Side-chain edits to a minibinder for a Nocardia polyketide cyclase

The target is a TcmI family type II polyketide cyclase from unclassified Nocardia.

Target sequence: MDTDRSQLVGSLYPGKTDIGFHVPHQSSSRRRPMVFQPHRSLIVAHVRPDAISNVGEIFAESDSLTDLPAIAGVARRELWALDDLYVHLVETEEPGGAAIGRAARHPEFARVSARLREFVSPYLPNWQSPEDARARMFYSWTPESGPRLEIPNRSASGFTTRGKEEK

Starting binder sequence: MEKEDLKVALEYAKIMLKQLEKSKTLKRAGWDAGSGDPGADFMFGLDPKLKELFERLKKAKSPEEMREIAREMVKIAEKKVQ

Predicted complex (target, then binder):
Amino acid sequence: MDTDRSQLVGSLYPGKTDIGFHVPHQSSSRRRPMVFQPHRSLIVAHVRPDAISNVGEIFAESDSLTDLPAIAGVARRELWALDDLYVHLVETEEPGGAAIGRAARHPEFARVSARLREFVSPYLPNWQSPEDARARMFYSWTPESGPRLEIPNRSASGFTTRGKEEK
Amino acid sequence: MEKEDLKVALEYAKIMLKQLEKSKTLKRAGWDAGSGDPGADFMFGLDPKLKELFERLKKAKSPEEMREIAREMVKIAEKKVQ
């Protein structure tokens, strides 16, 4: 969304997108957290359908009895299964690479990984790296952003002003 | 590489070797060695020699070769921890 849309003013309904209009107090000025939003990863694999509870117990023990989630900055973990399809949603405070660096140093990470290998296996037949288990988001939509579709051939005509953006 | 990181890498290598003792096929051995484990990639990547050996392990042509490389990784990590 380009900033040259500034001529879109004078809405008859001033309130819906400007609710901050009702939050002038200092005591409420810190409702927003310090900018960080969780980074989401979806890991896809096969699981033995009869072993779902075993997998759940492995994570329940690790998440409850160790500080690995805190060290890795894990804000949320969900495990989903449909027959033998396994989906692991994890949200972290930092991008996945940084989260892995902290998590890998914790001895519990290696132990959990080893225990899971009995029950969880590669989804892709020619799997060779961790990236082969990570689902790729290729479409998203919100009321604010509209549709976002990741396609290989993007137009370069709009020489993005995002040159000032990090990365 | 700090001594604490080397201790963790040693633990990864020992777990890898133990799991490889049960592997019968090349594909299964690659999985058991953690070739897709981001923790293993990260920790072994912190030391040039362990990284080299892990990359060679991923390209091994038999489970026996993988076990030999894993044993060497354990020996190297043990010496570096001392």

Every structure and binding effect described here is a computed prediction rather than a measurement.

1. We begin with Ile15Phe and Gly36Phe, a variant that underperforms badly in silico. In the parent sequence, helix 1 rests Ile15 against the target's Ala110, while the binder's loop residue Gly36 grazes target Trp127, Ser129 and Pro130. The variant cannot be placed reliably. Crowding is plausible, but we cannot say which ring is responsible.

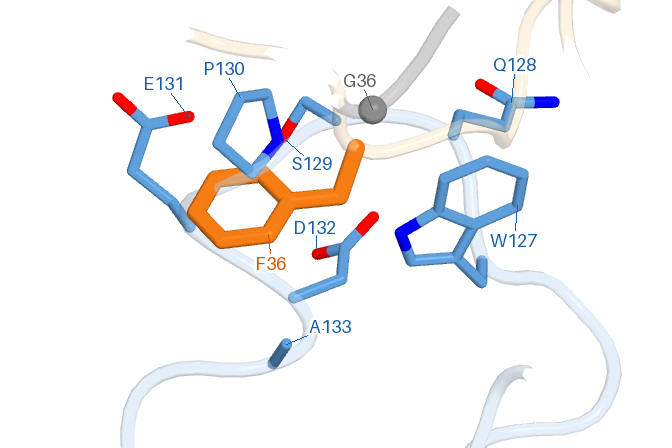
Gly36Phe laid onto the parent's pose near target Trp127, Ser129 and Pro130, with the old residue gray, the new orange and the target blue. Here and below, any dashes link polar atoms that lie close in one sampled model; the discussion ignores those that don't recur across predictions.

2. With Glu11Lys, the modelled interaction gets much weaker. Glu11, on helix 1, lies against target Pro107 and forms a salt bridge with target Arg111. With lysine, no dependable pose emerges, probably because one positive charge now faces another.

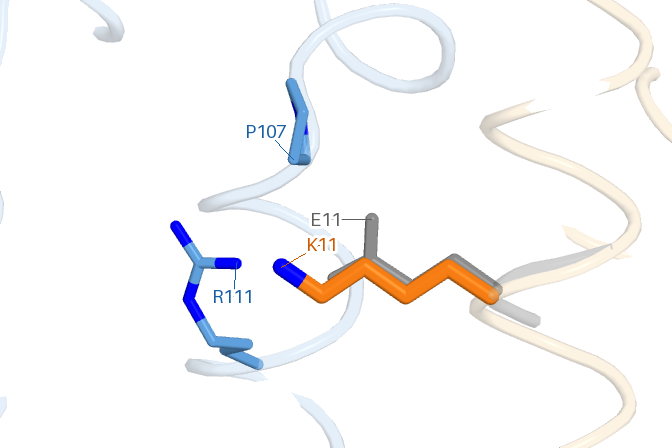
Glu11Lys laid onto the parent's pose beside target Pro107 and Arg111.

3. Ser35Phe with Lys58Arg is superior by the score, and this variant becomes the parent sequence. Loop position 35 still touches target Trp127, now with an aromatic ring. On helix 4, Lys58 has no lasting contact, whereas arginine hydrogen-bonds to the backbone of target Gln128. Either edit could supply the gain.

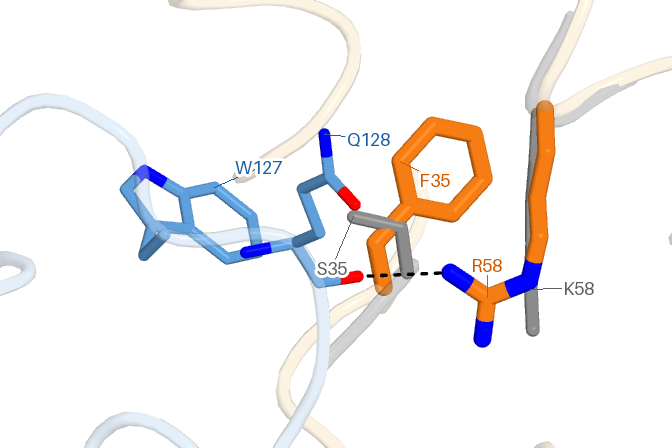
Ser35Phe and Lys58Arg with target Trp127 and Gln128.

4. Pro38Ala outperforms the parent sequence in silico and is carried forward. Alanine, in helix 3, keeps proline's contacts with target Ile100 and Pro130, and binder Lys27 gains a hydrogen bond to the backbone of target Pro125. Relaxing proline's backbone constraint may let the binder settle differently.

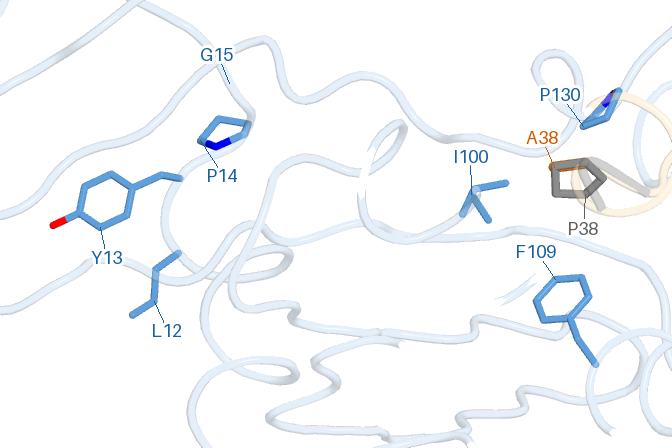
Pro38Ala near target Ile100, Phe109 and Pro130.

5. Met43Lys is far inferior by the score. Methionine, on helix 3, nestles against target Ala104 and Arg105; with lysine, the binder's placement becomes uncertain. A positive charge likely suits neither that nonpolar contact nor the neighboring arginine.

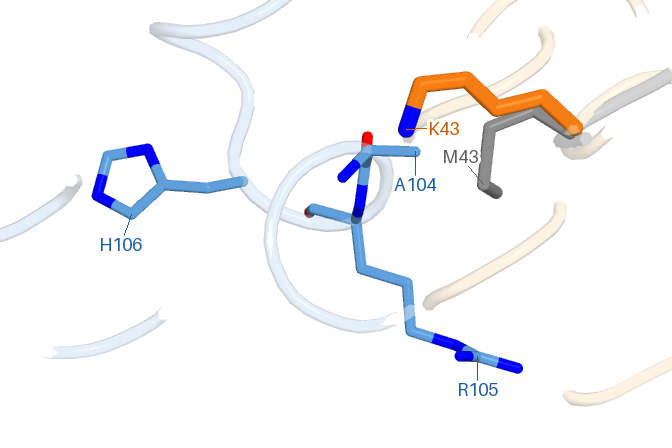
Met43Lys laid onto the parent's pose beside target Ala104 and Arg105.

6. Combining Glu11Lys with Gly36Ile makes the modelled interaction much weaker. The edits remove the acidic partner of target Arg111 and add bulk by target Trp127, and no trustworthy pose results. Since Glu11Lys alone did similar damage earlier, we learn little about isoleucine.

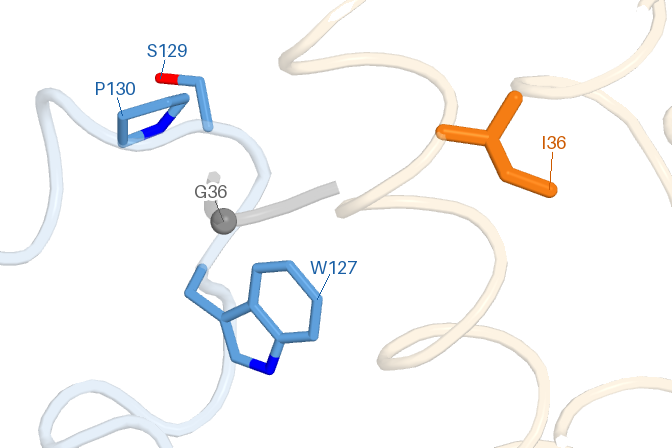
Gly36Ile laid onto the parent's pose near target Trp127, Ser129 and Pro130.

7. Gly36Met underperforms in silico. Methionine reaches target Val120, Ser121 and Trp127, and binder Arg58 gains contact with target Ser129. But on helix 1, Ile15 leaves target Ala110, and Gln19 loses its packing and hydrogen bond with target Ala114. Added bulk in this loop seems to cost contacts elsewhere.

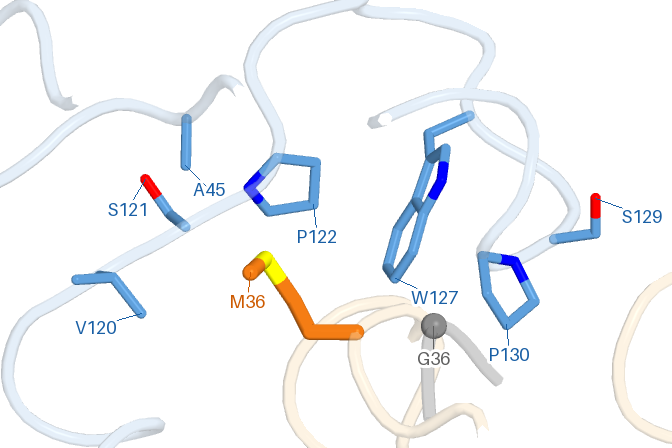
Gly36Met among target Val120, Ser121, Pro122 and Trp127.

8. Leu46Gln scores as far inferior. Leucine, on helix 3, only brushes target Arg105, and glutamine makes no lasting contact. Yet the binder shifts: its Asp5 and Val8 leave Arg105, and helix 1 picks up contacts with target Arg111 and Ala114. Perhaps leucine helps hold the binder's own helices in position.

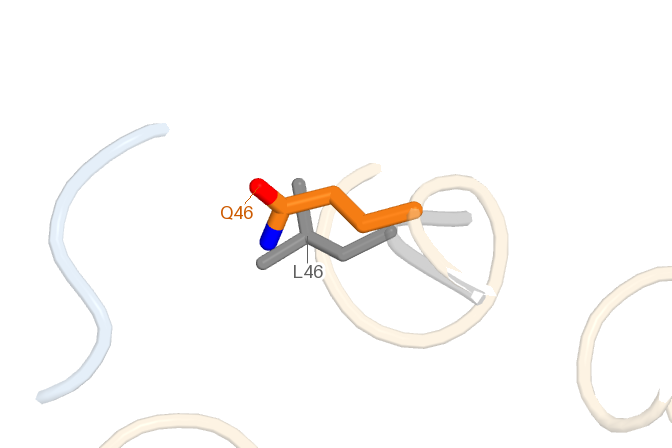
Leu46Gln with the old binder laid onto the new pose, and no target residue near enough to draw.

9. The modelled interaction gets weaker with Ile15Val and Phe35Tyr. The shorter valine gives up target Ala110 and just skims Ala114. In a shifted pose, tyrosine trades target Trp127 for Phe59, His88, Ser113 and Leu116, while binder Gln19 and Trp31 lose their hydrogen bonds to target Arg117. The new packing apparently fails to compensate, though neither edit can be singled out.

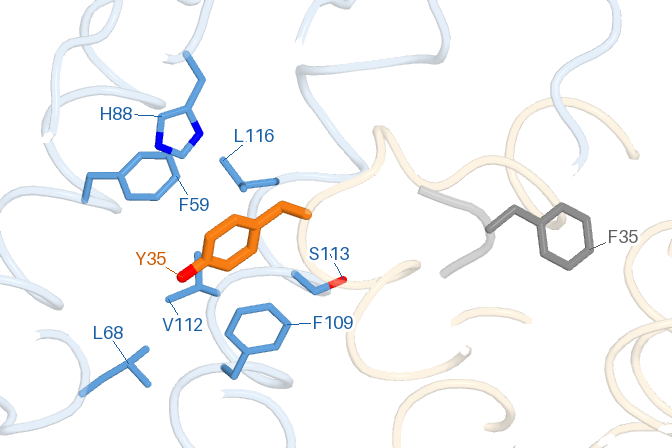
Phe35Tyr with the old binder laid onto the new pose, near target Phe59, His88, Ser113 and Leu116.

10. Gly30Arg outperforms by a wide margin in silico, giving a new parent sequence. Glycine, in helix 2, hardly reaches target Trp127, whereas arginine lies against it. Binder Phe42 also gains contact with target Ile100, although some contacts go, including Lys27's bond to target Pro125. Arginine's long, flat-ended side chain suits an aromatic face, and replacing glycine may also steady the helix.

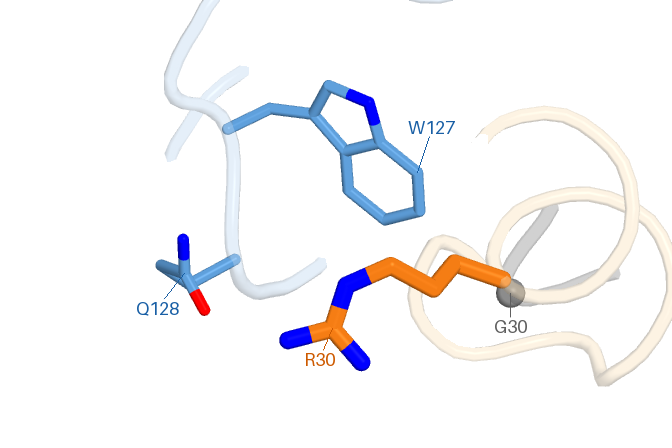
Gly30Arg beside target Trp127 and Gln128.

11. Asp37Val leaves the modelled interaction much weaker. This loop aspartate forms a salt bridge with target Arg117; valine touches target Ser113 instead. Binder Trp31 and Arg58 also lose their hydrogen bonds to the target backbone. The charge pair probably helps position the surrounding interface.

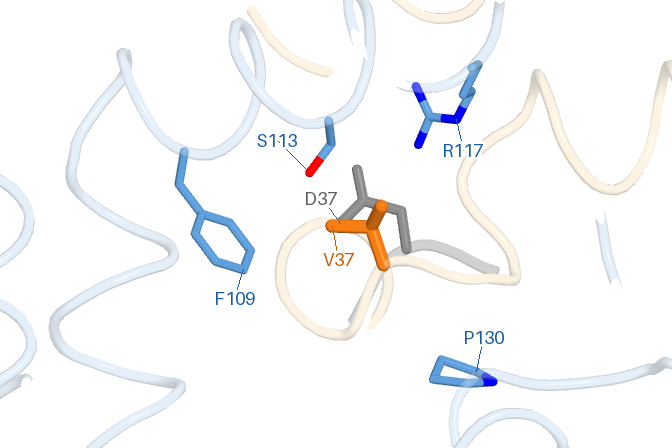
Asp37Val near target Ser113 and Arg117.

12. By the score, Gln19Pro is far inferior. Glutamine, on helix 1, touches target Ala114 and hydrogen-bonds to both its backbone and Arg117. Proline keeps none of this and may distort the helix. New hydrogen bonds from binder Arg30 and Asp37 evidently do not make up the loss.

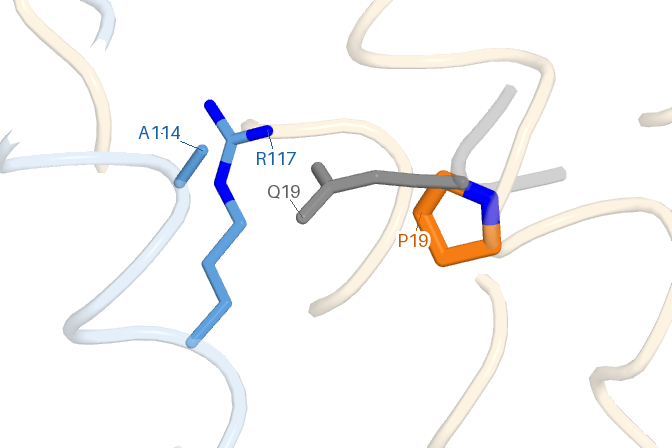
Gln19Pro beside target Ala114 and Arg117.

13. Ile15Leu with Arg58Ser underperforms heavily in silico. Leucine preserves the contact with target Ala110, while serine loses the hydrogen bond to the backbone of target Gln128. That points toward position 58, although leucine's different shape could also contribute.

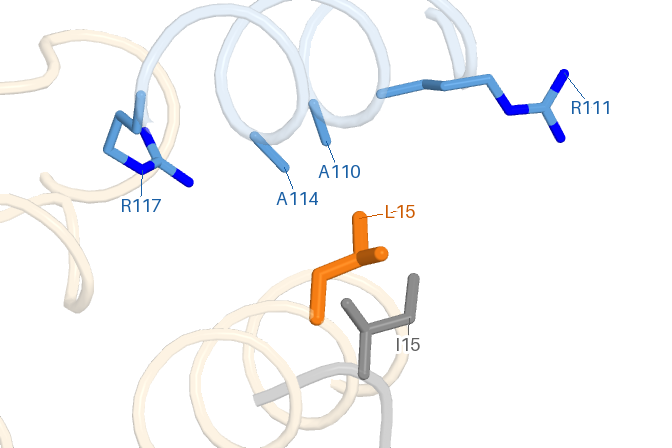
Ile15Leu near target Ala110 and Ala114.

14. With Asp32Phe in helix 2, the modelled interaction becomes much weaker. Aspartate scarcely touches target Arg117; phenylalanine presses against it, and the binder moves. Helix 1 gains contacts with target Pro107 and Arg111, but Asp5 and Val8 lose theirs with target Arg105, and Tyr12 loses its hydrogen bond to target Ala104. The ring may be levering the binder out of position.

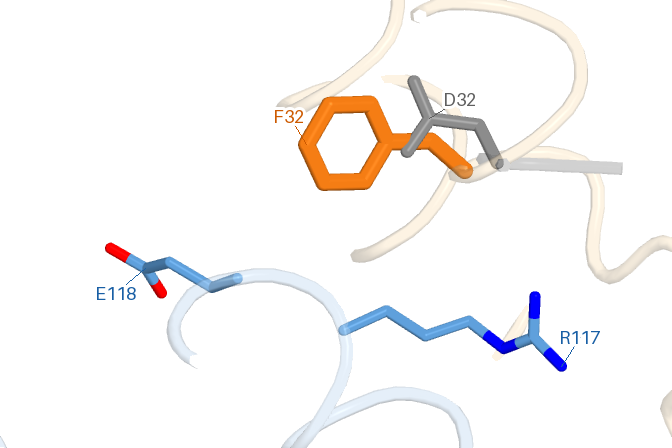
Asp32Phe beside target Arg117 and Glu118.

15. Gln19His is far inferior by the score. Histidine retains both the packing and the backbone hydrogen bond at target Ala114, but loses the bond to target Arg117. Proline loses that bond too, which suggests that glutamine's ability to reach both partners matters.

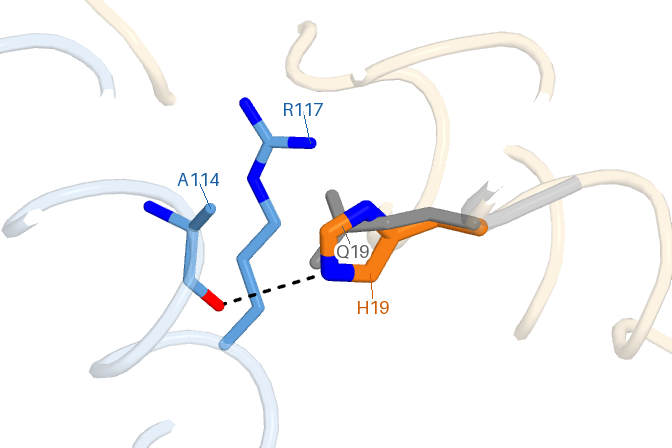
Gln19His beside target Ala114 and Arg117.

The best design overall is variant 10, carrying Gly30Arg, Ser35Phe, Pro38Ala and Lys58Arg. It far outperforms the start in silico, and its interface is predicted with confidence.

Final binder sequence: MEKEDLKVALEYAKIMLKQLEKSKTLKRARWDAGFGDAGADFMFGLDPKLKELFERLRKAKSPEEMREIAREMVKIAEKKVQ

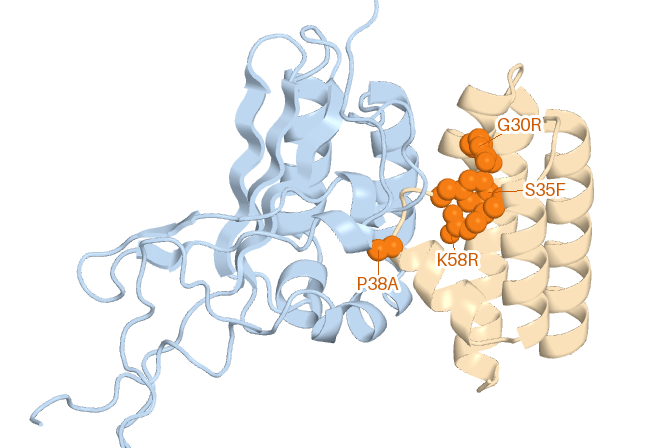
The whole final complex, with the target pale blue, the binder pale orange and the changed side chains as orange spheres.

So what does this target want? The predictions favor acidic and hydrogen-bonding partners for its arginines: binder Asp5 for Arg105, and Asp37 and Gln19 for Arg117. They also favor glutamate over lysine at binder position 11, although its bridge to target Arg111 is not among the final design's steady contacts.

Along the target's helical surface, from Ile100 to Ala110, they favor nonpolar packing by binder Val8, Tyr12, Ile15, Phe42 and Met43, with a small alanine at 38. At the target's loop, they favor broad side chains around Trp127, namely binder Arg30, Trp31 and Phe35. Hydrogen bonds to the target backbone, including those from binder Tyr12, Arg28, Trp31 and Arg58, complete the interface.

The predictions disfavor lysine at binder positions 11 and 43, bulk at 32 and 36, glutamine in place of Leu46, and edits that give up a polar contact with target Arg117. In these models, a new contact tends not to pay when it displaces the ones that hold the binder in place.